An arginine on a helix of the DUF3136 domain-containing protein from Synechococcales is held in two ways by the antibody Fv studied here: by a salt bridge, and by a hydrogen bond to the backbone of the same antibody loop. All structures are models, and every effect on binding is predicted from them rather than measured.

Target sequence: MPQVQGQPPTIGELEAKYSLYCKAMRLLLKEGRTMEAIQRTVCWSRLEQLHICLPSRYKSPDYLYAVLKRDLR

Starting Fv: VH: QVQLVQSGAEVKKPGASVKVSCKAFGYTFTSYAIHWVRQAPGQGLEWVGWILINNGETRYAQKFQGRVTMTRDTSISTAYMELSRLRSDDTAVYYCARDLEPLGSGVAAYWGQGTMVTVSS VL: DIQMTQSPSSVSASVGDRVTIACQASQSIIKELNWYQQRPGKAPQLLIYKASTLQSGVPSRFSGSGSGTDFTLTINSLQPEDFATYYCQQSFSYPLTFGGGTKLEIK

Numbering is sequential along each chain. The arginine is target Arg46, which shares heavy-chain Glu101 with target Lys17. Elsewhere, the heavy chain meets the target's N-terminal loop and the helix around Gln49, while the light chain lies against target Leu28, Arg33 and the stretch from Arg40 to Ser45.

## Trial 1

What happens on changing heavy-chain Tyr27 to Phe in CDR-H1 and light-chain Ser93 to Glu in CDR-L3?

The pair is favored by the calculation and becomes the running best. Heavy-chain Phe27 rests against target Gly6 as the tyrosine does. Light-chain Glu93 keeps the serine's contact with target Thr41 and adds a salt bridge to target Arg40. That new charge pair is the likelier source of the gain, although neither substitution is tested alone.

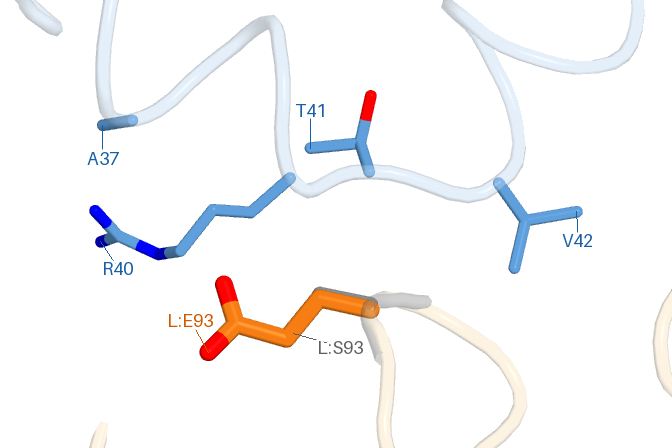
Light-chain Ser93 to Glu near target Arg40 and Thr41, with the old side chain gray, the new one orange and target residues blue. In every panel, a dashed line is a polar contact in that particular model; the discussion ignores those that don't recur across predictions.

## Trial 2

How does the design respond to heavy-chain Thr28 to Arg and Tyr32 to Arg, both in CDR-H1, with light-chain Tyr94 to Gln in CDR-L3?

The set is strongly disfavored and is dropped. In the running best, heavy-chain Thr28 hydrogen-bonds to target Gly6 and touches Pro8, and heavy-chain Tyr32 lies against the same glycine. Light-chain Tyr94 covers target Thr41, Val42 and Ser45. The variant cannot be placed reliably, so its contacts are unknown. Replacing two rings with flexible polar side chains may cost packing, but no single substitution can be blamed.

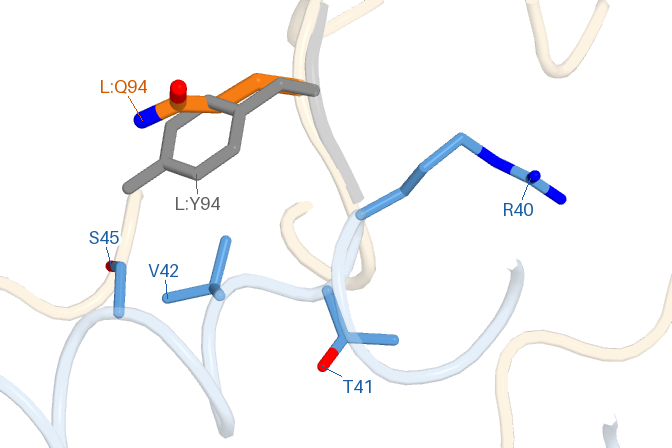
Light-chain Tyr94 to Gln, laid onto the earlier design's pose beside target Arg40, Thr41, Val42 and Ser45.

## Trial 3

What follows from heavy-chain Ser105 to Asp in CDR-H3 together with light-chain Glu93 to Asp?

They are predicted to destabilize the complex greatly, and neither is kept. Heavy-chain Ser105 only grazes target Val42 and Arg46, whereas light-chain Glu93 pairs with target Arg40. No dependable structure emerges for the variant. Aspartate, one carbon shorter than glutamate, might fall short of Arg40, or a charge might fit poorly beside Val42; this trial cannot separate the possibilities.

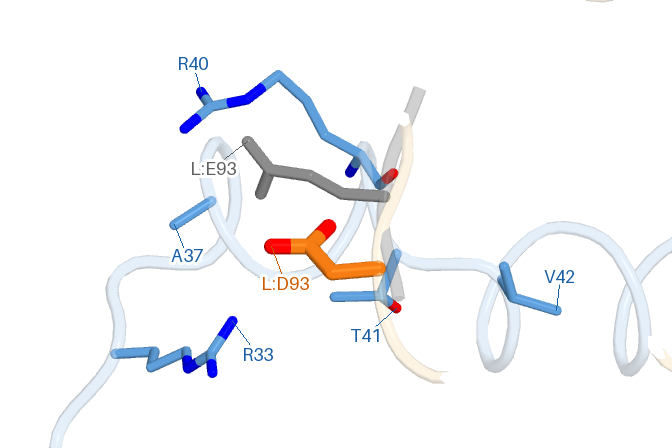
Light-chain Glu93 to Asp near target Arg33, Arg40 and Thr41.

## Trial 4

What is the effect of heavy-chain Arg59 to Tyr, in CDR-H2?

The calculation disfavors it, so the arginine stays. Arg59 just brushes target Ser45, and the tyrosine finds no consistent partner on the target. Direct contacts do little to explain the result.

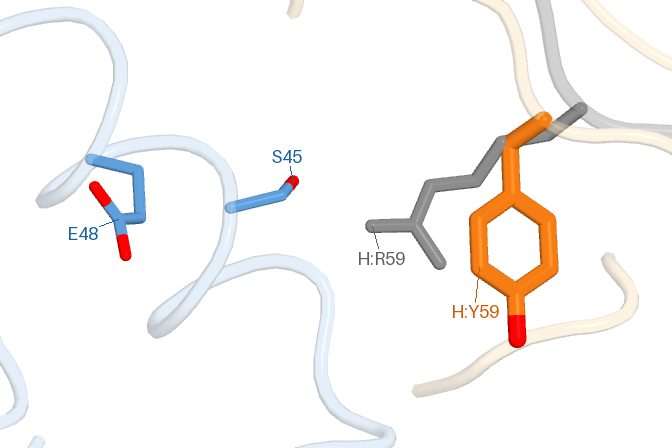
Heavy-chain Arg59 to Tyr with target Ser45 and Glu48.

## Trial 5

What if two acids are shortened at once, heavy-chain Glu101 to Asp in CDR-H3 and light-chain Glu93 to Asp?

A large destabilization is predicted, and both glutamates remain. Heavy-chain Glu101 forms salt bridges with target Lys17 and Arg46, and light-chain Glu93 with target Arg40. The variant has the same charge yet lacks a trustworthy pose, which suggests that reach or geometry matters at one or both positions.

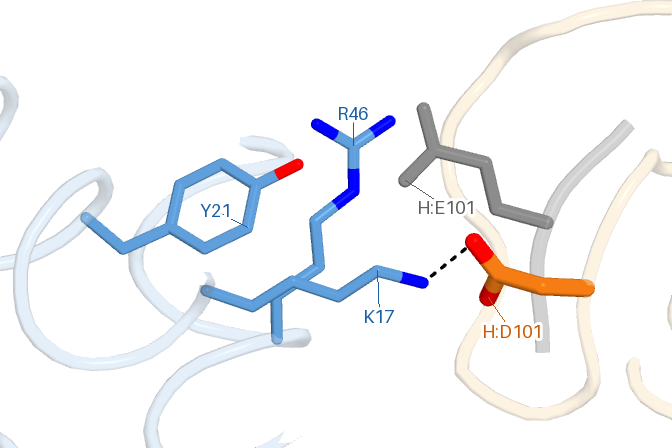
Heavy-chain Glu101 to Asp among target Lys17, Tyr21 and Arg46.

## Trial 6

How do heavy-chain Asn55 to Leu in CDR-H2 and heavy-chain Arg98 to Gln and Leu103 to Val in CDR-H3 fare together?

The calculation weighs heavily against them, leaving the running best unchanged. Asn55 is at the fringe of target Gln49, and Arg98 at the fringe of target Gln5 and Gly6. Leu103 is more engaged, nestling against target Gln49, Leu50 and Cys53. A shorter valine might not span that helical patch, but with three substitutions and an uncertain pose, this remains a conjecture.

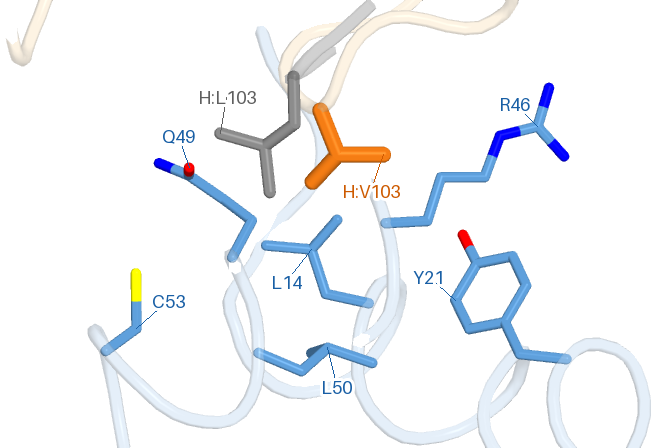
Heavy-chain Leu103 to Val with target residues including Gln49, Leu50 and Cys53.

## Trial 7

What does heavy-chain Glu101 to Thr do by itself?

It is strongly disfavored and is set aside. The glutamate reaches both target Lys17 and Arg46, while the threonine variant has no reliable placement. A short, neutral side chain cannot form either salt bridge, which probably accounts for the loss.

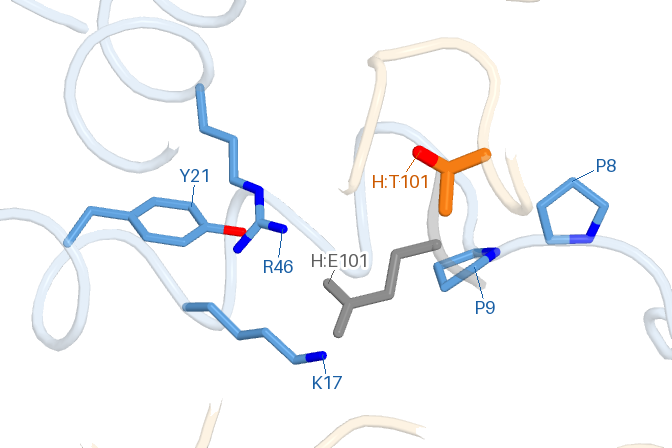
Heavy-chain Glu101 to Thr near target Pro8, Pro9, Lys17, Tyr21 and Arg46.

## Trial 8

How does heavy-chain Glu101 to Arg compare with the running best?

This substitution is predicted to destabilize the complex severely and is not retained. Arginine has ample length, but it would put a positive charge where the glutamate pairs with target Lys17 and Arg46. Repulsion is a reasonable inference, though the model offers no firm arrangement to inspect.

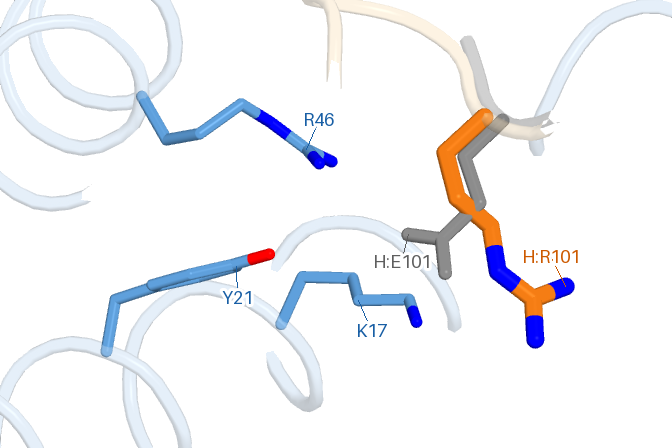
Heavy-chain Glu101 to Arg, overlaid on the earlier design's pose with target Lys17, Tyr21 and Arg46.

## Trial 9

What comes of heavy-chain Glu101 to Trp?

Tryptophan is disfavored by a wide margin, so glutamate stays. Aromatic rings can interact well with lysine and arginine, but no convincing pose is found here. The bulky, neutral indole apparently cannot replace the salt bridges to target Lys17 and Arg46.

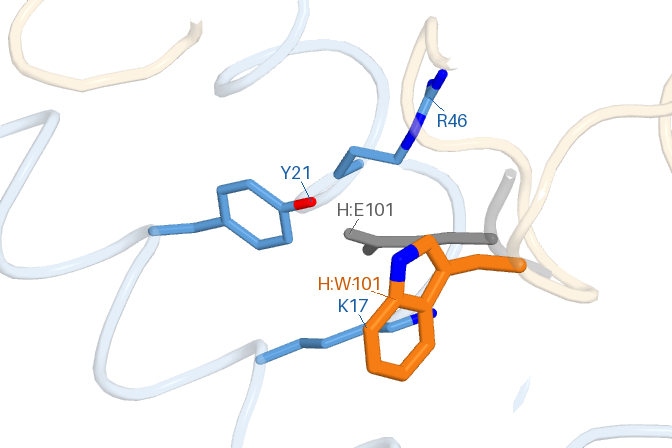
Heavy-chain Glu101 to Trp beside target Lys17, Tyr21 and Arg46.

## Trial 10

What comes of light-chain Ile30 to Tyr, in CDR-L1?

It is predicted to stabilize the complex greatly and joins the running best. Isoleucine only skims target Leu28 and Glu31. Tyrosine lies against target Leu27, Leu28 and Glu31 and hydrogen-bonds to Glu31 and Arg33. This patch mixes hydrophobic and charged side chains, so a ring tipped with a hydroxyl plausibly satisfies both. Because the substitution comes alone, the gain can be assigned to it.

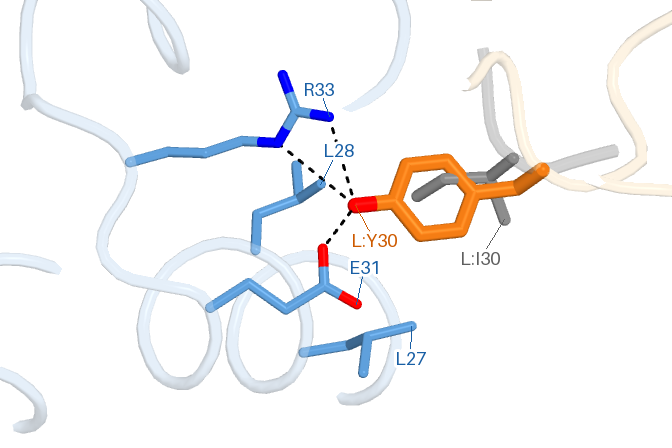
Light-chain Ile30 to Tyr with target Leu27, Leu28, Glu31 and Arg33.

## Trial 11

What happens with heavy-chain Thr28 to Asn and light-chain Tyr94 to Asp?

The pair is strongly disfavored by the calculation and is discarded. The Fv adopts a different pose. Heavy-chain Asn28 meets target Leu27, in place of the threonine's contacts with target Gly6 and Pro8. Light-chain Asp94 makes only glancing contact with target Val4 and Gln7, giving up the tyrosine's backbone hydrogen bond to target Arg40 and its hold on Thr41, Val42 and Ser45. One or both original residues probably help to set the orientation.

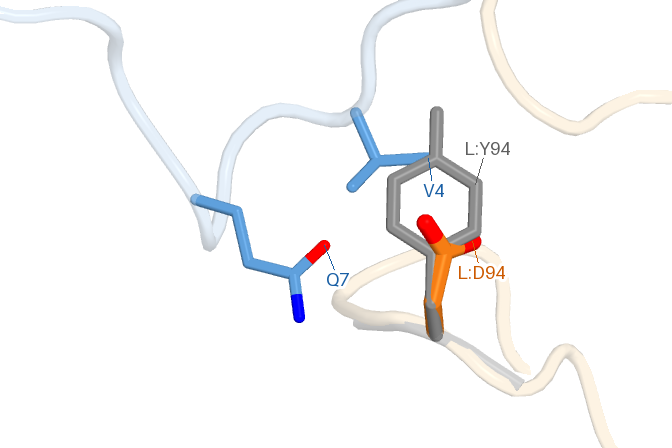
Light-chain Tyr94 to Asp near target Val4 and Gln7, with the old binder laid onto the new pose.

## Trial 12

How does the design respond to heavy-chain Leu52 to Gln and Arg59 to Lys, both in CDR-H2, with light-chain Tyr94 to Phe?

The calculation favors the combination, and all three are carried forward. Heavy-chain Gln52 sits against target Gln49 as the leucine does, and neither side chain at heavy-chain position 59 holds a steady contact. Light-chain Phe94 loses the hydrogen bond to target Ser45 but preserves the backbone bond to target Arg40 and the packing against Thr41, Val42 and Ser45. The hydroxyl therefore seems dispensable in this setting. The contacts do not reveal where the gain arises.

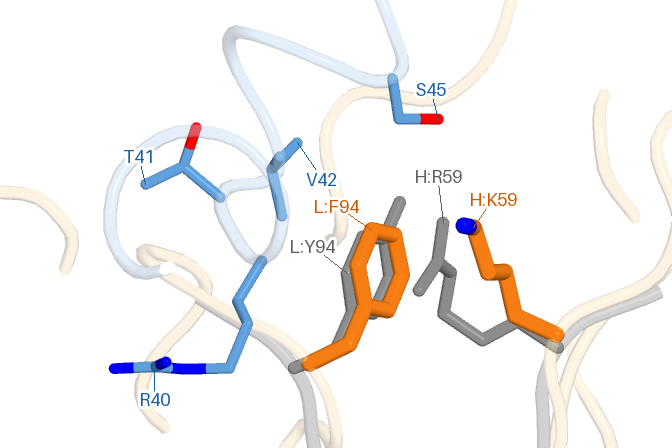
Light-chain Tyr94 to Phe and heavy-chain Arg59 to Lys with target Arg40, Thr41, Val42 and Ser45.

## Trial 13

What is the effect of light-chain Ser28 to Thr, in CDR-L1?

Predicted stability is essentially unchanged, and the running best keeps serine. Either residue makes only marginal contact with target Arg33, so the extra methyl group appears to have little to act on.

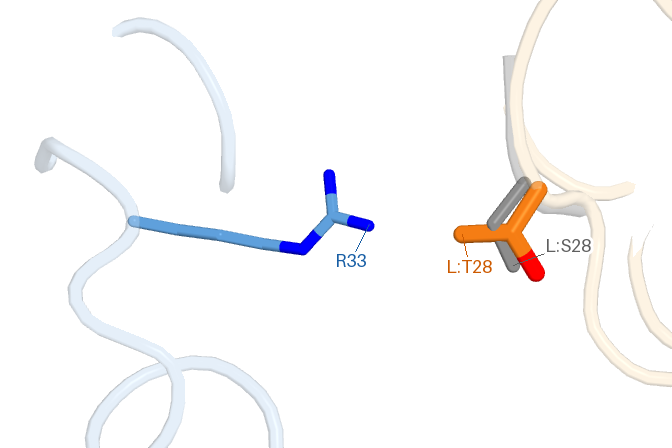
Light-chain Ser28 to Thr beside target Arg33.

## Trial 14

What follows from heavy-chain Gly26 to Leu in CDR-H1, heavy-chain Glu101 to Tyr and light-chain Phe94 to Gln?

Together they are predicted to be highly destabilizing, and none is kept. Heavy-chain Gly26 scarcely meets target Val4 and Gln5, but heavy-chain Glu101 bridges target Lys17 and Arg46, and light-chain Phe94 covers target Thr41, Val42 and Ser45. The variant's pose is unresolved. Earlier trials suggest that losing the glutamate could suffice, so little can be concluded about the other two substitutions.

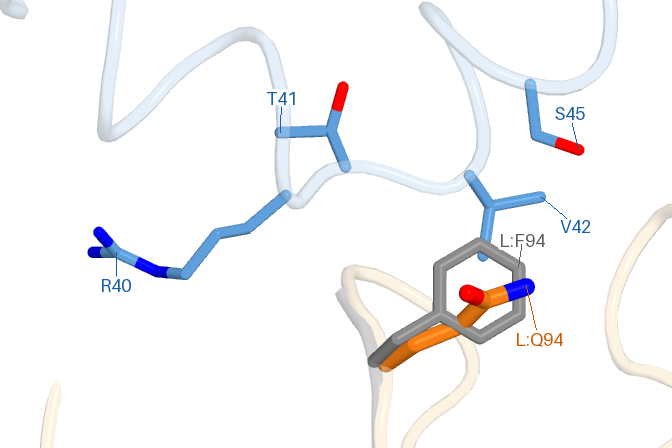
Light-chain Phe94 to Gln, placed on the earlier design's pose near target Arg40, Thr41, Val42 and Ser45.

## Trial 15

What does heavy-chain Glu101 to Ala do by itself?

The calculation strongly disfavors it, and the running best stands. Alanine loses both salt bridges and retains only a faint contact with target Arg46. The effect spreads: heavy-chain Phe27 loses its packing against target Gly6, and heavy-chain Thr28 both hydrogen bonds to that residue, although light-chain Tyr30 gains contact with target Leu27. Since alanine adds neither bulk nor charge, the result suggests that the glutamate's own interactions help seat the heavy chain.

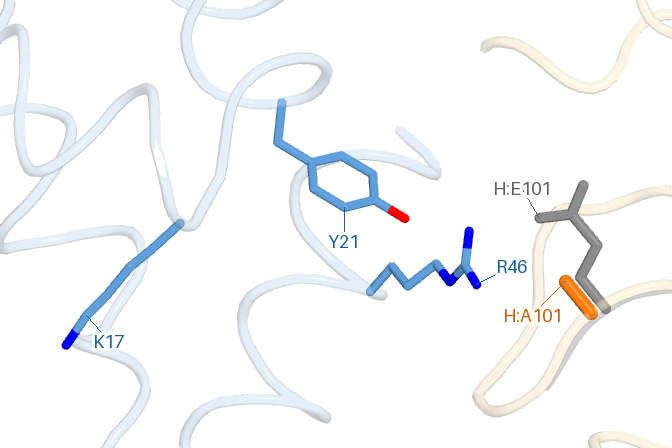
Heavy-chain Glu101 to Ala with target Lys17, Tyr21 and Arg46.

## What the target asks of a binder

The overall best design comes from trial 12 and is predicted to form a far more stable complex than the start. It carries heavy-chain Phe27, Gln52 and Lys59 with light-chain Tyr30, Glu93 and Phe94.

Final Fv: VH: QVQLVQSGAEVKKPGASVKVSCKAFGFTFTSYAIHWVRQAPGQGLEWVGWIQINNGETKYAQKFQGRVTMTRDTSISTAYMELSRLRSDDTAVYYCARDLEPLGSGVAAYWGQGTMVTVSS VL: DIQMTQSPSSVSASVGDRVTIACQASQSIYKELNWYQQRPGKAPQLLIYKASTLQSGVPSRFSGSGSGTDFTLTINSLQPEDFATYYCQQSFEFPLTFGGGTKLEIK

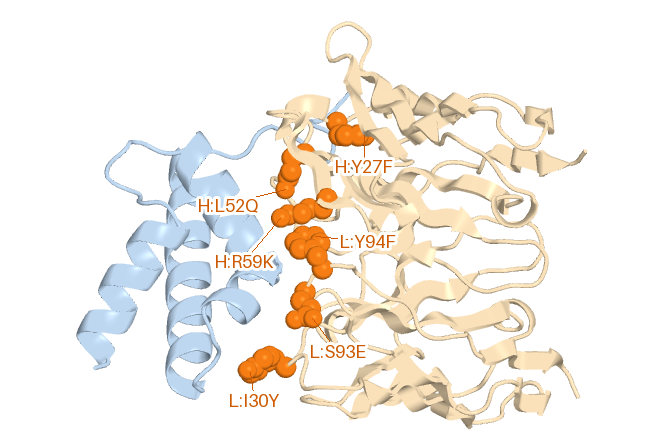
The whole final complex, with the target pale blue, the binder pale orange and side chains that differ from the start as orange spheres.

The predictions most clearly favor glutamate at heavy-chain position 101, paired with target Lys17 and Arg46, and tyrosine at light-chain position 30, against target Leu28, Glu31 and Arg33. Single substitutions support both choices. Combined substitutions point, less directly, to glutamate at light-chain position 93 for target Arg40 and an aromatic ring at light-chain position 94 over target Thr41, Val42 and Ser45.

The favored model also retains hydrophobic packing by heavy-chain Leu103 and light-chain Phe92, hydrogen bonds from heavy-chain Thr28 to target Gly6, and polar CDR-H2 side chains around target Gln49, though none of these is tested in isolation.

The calculations argue against small neutral, bulky or positive replacements for heavy-chain Glu101, and against tyrosine at heavy-chain position 59. They also disfavor every tested combination that shortens either of the two salt-bridging glutamates to aspartate or exchanges the ring at light-chain position 94 for glutamine or aspartate.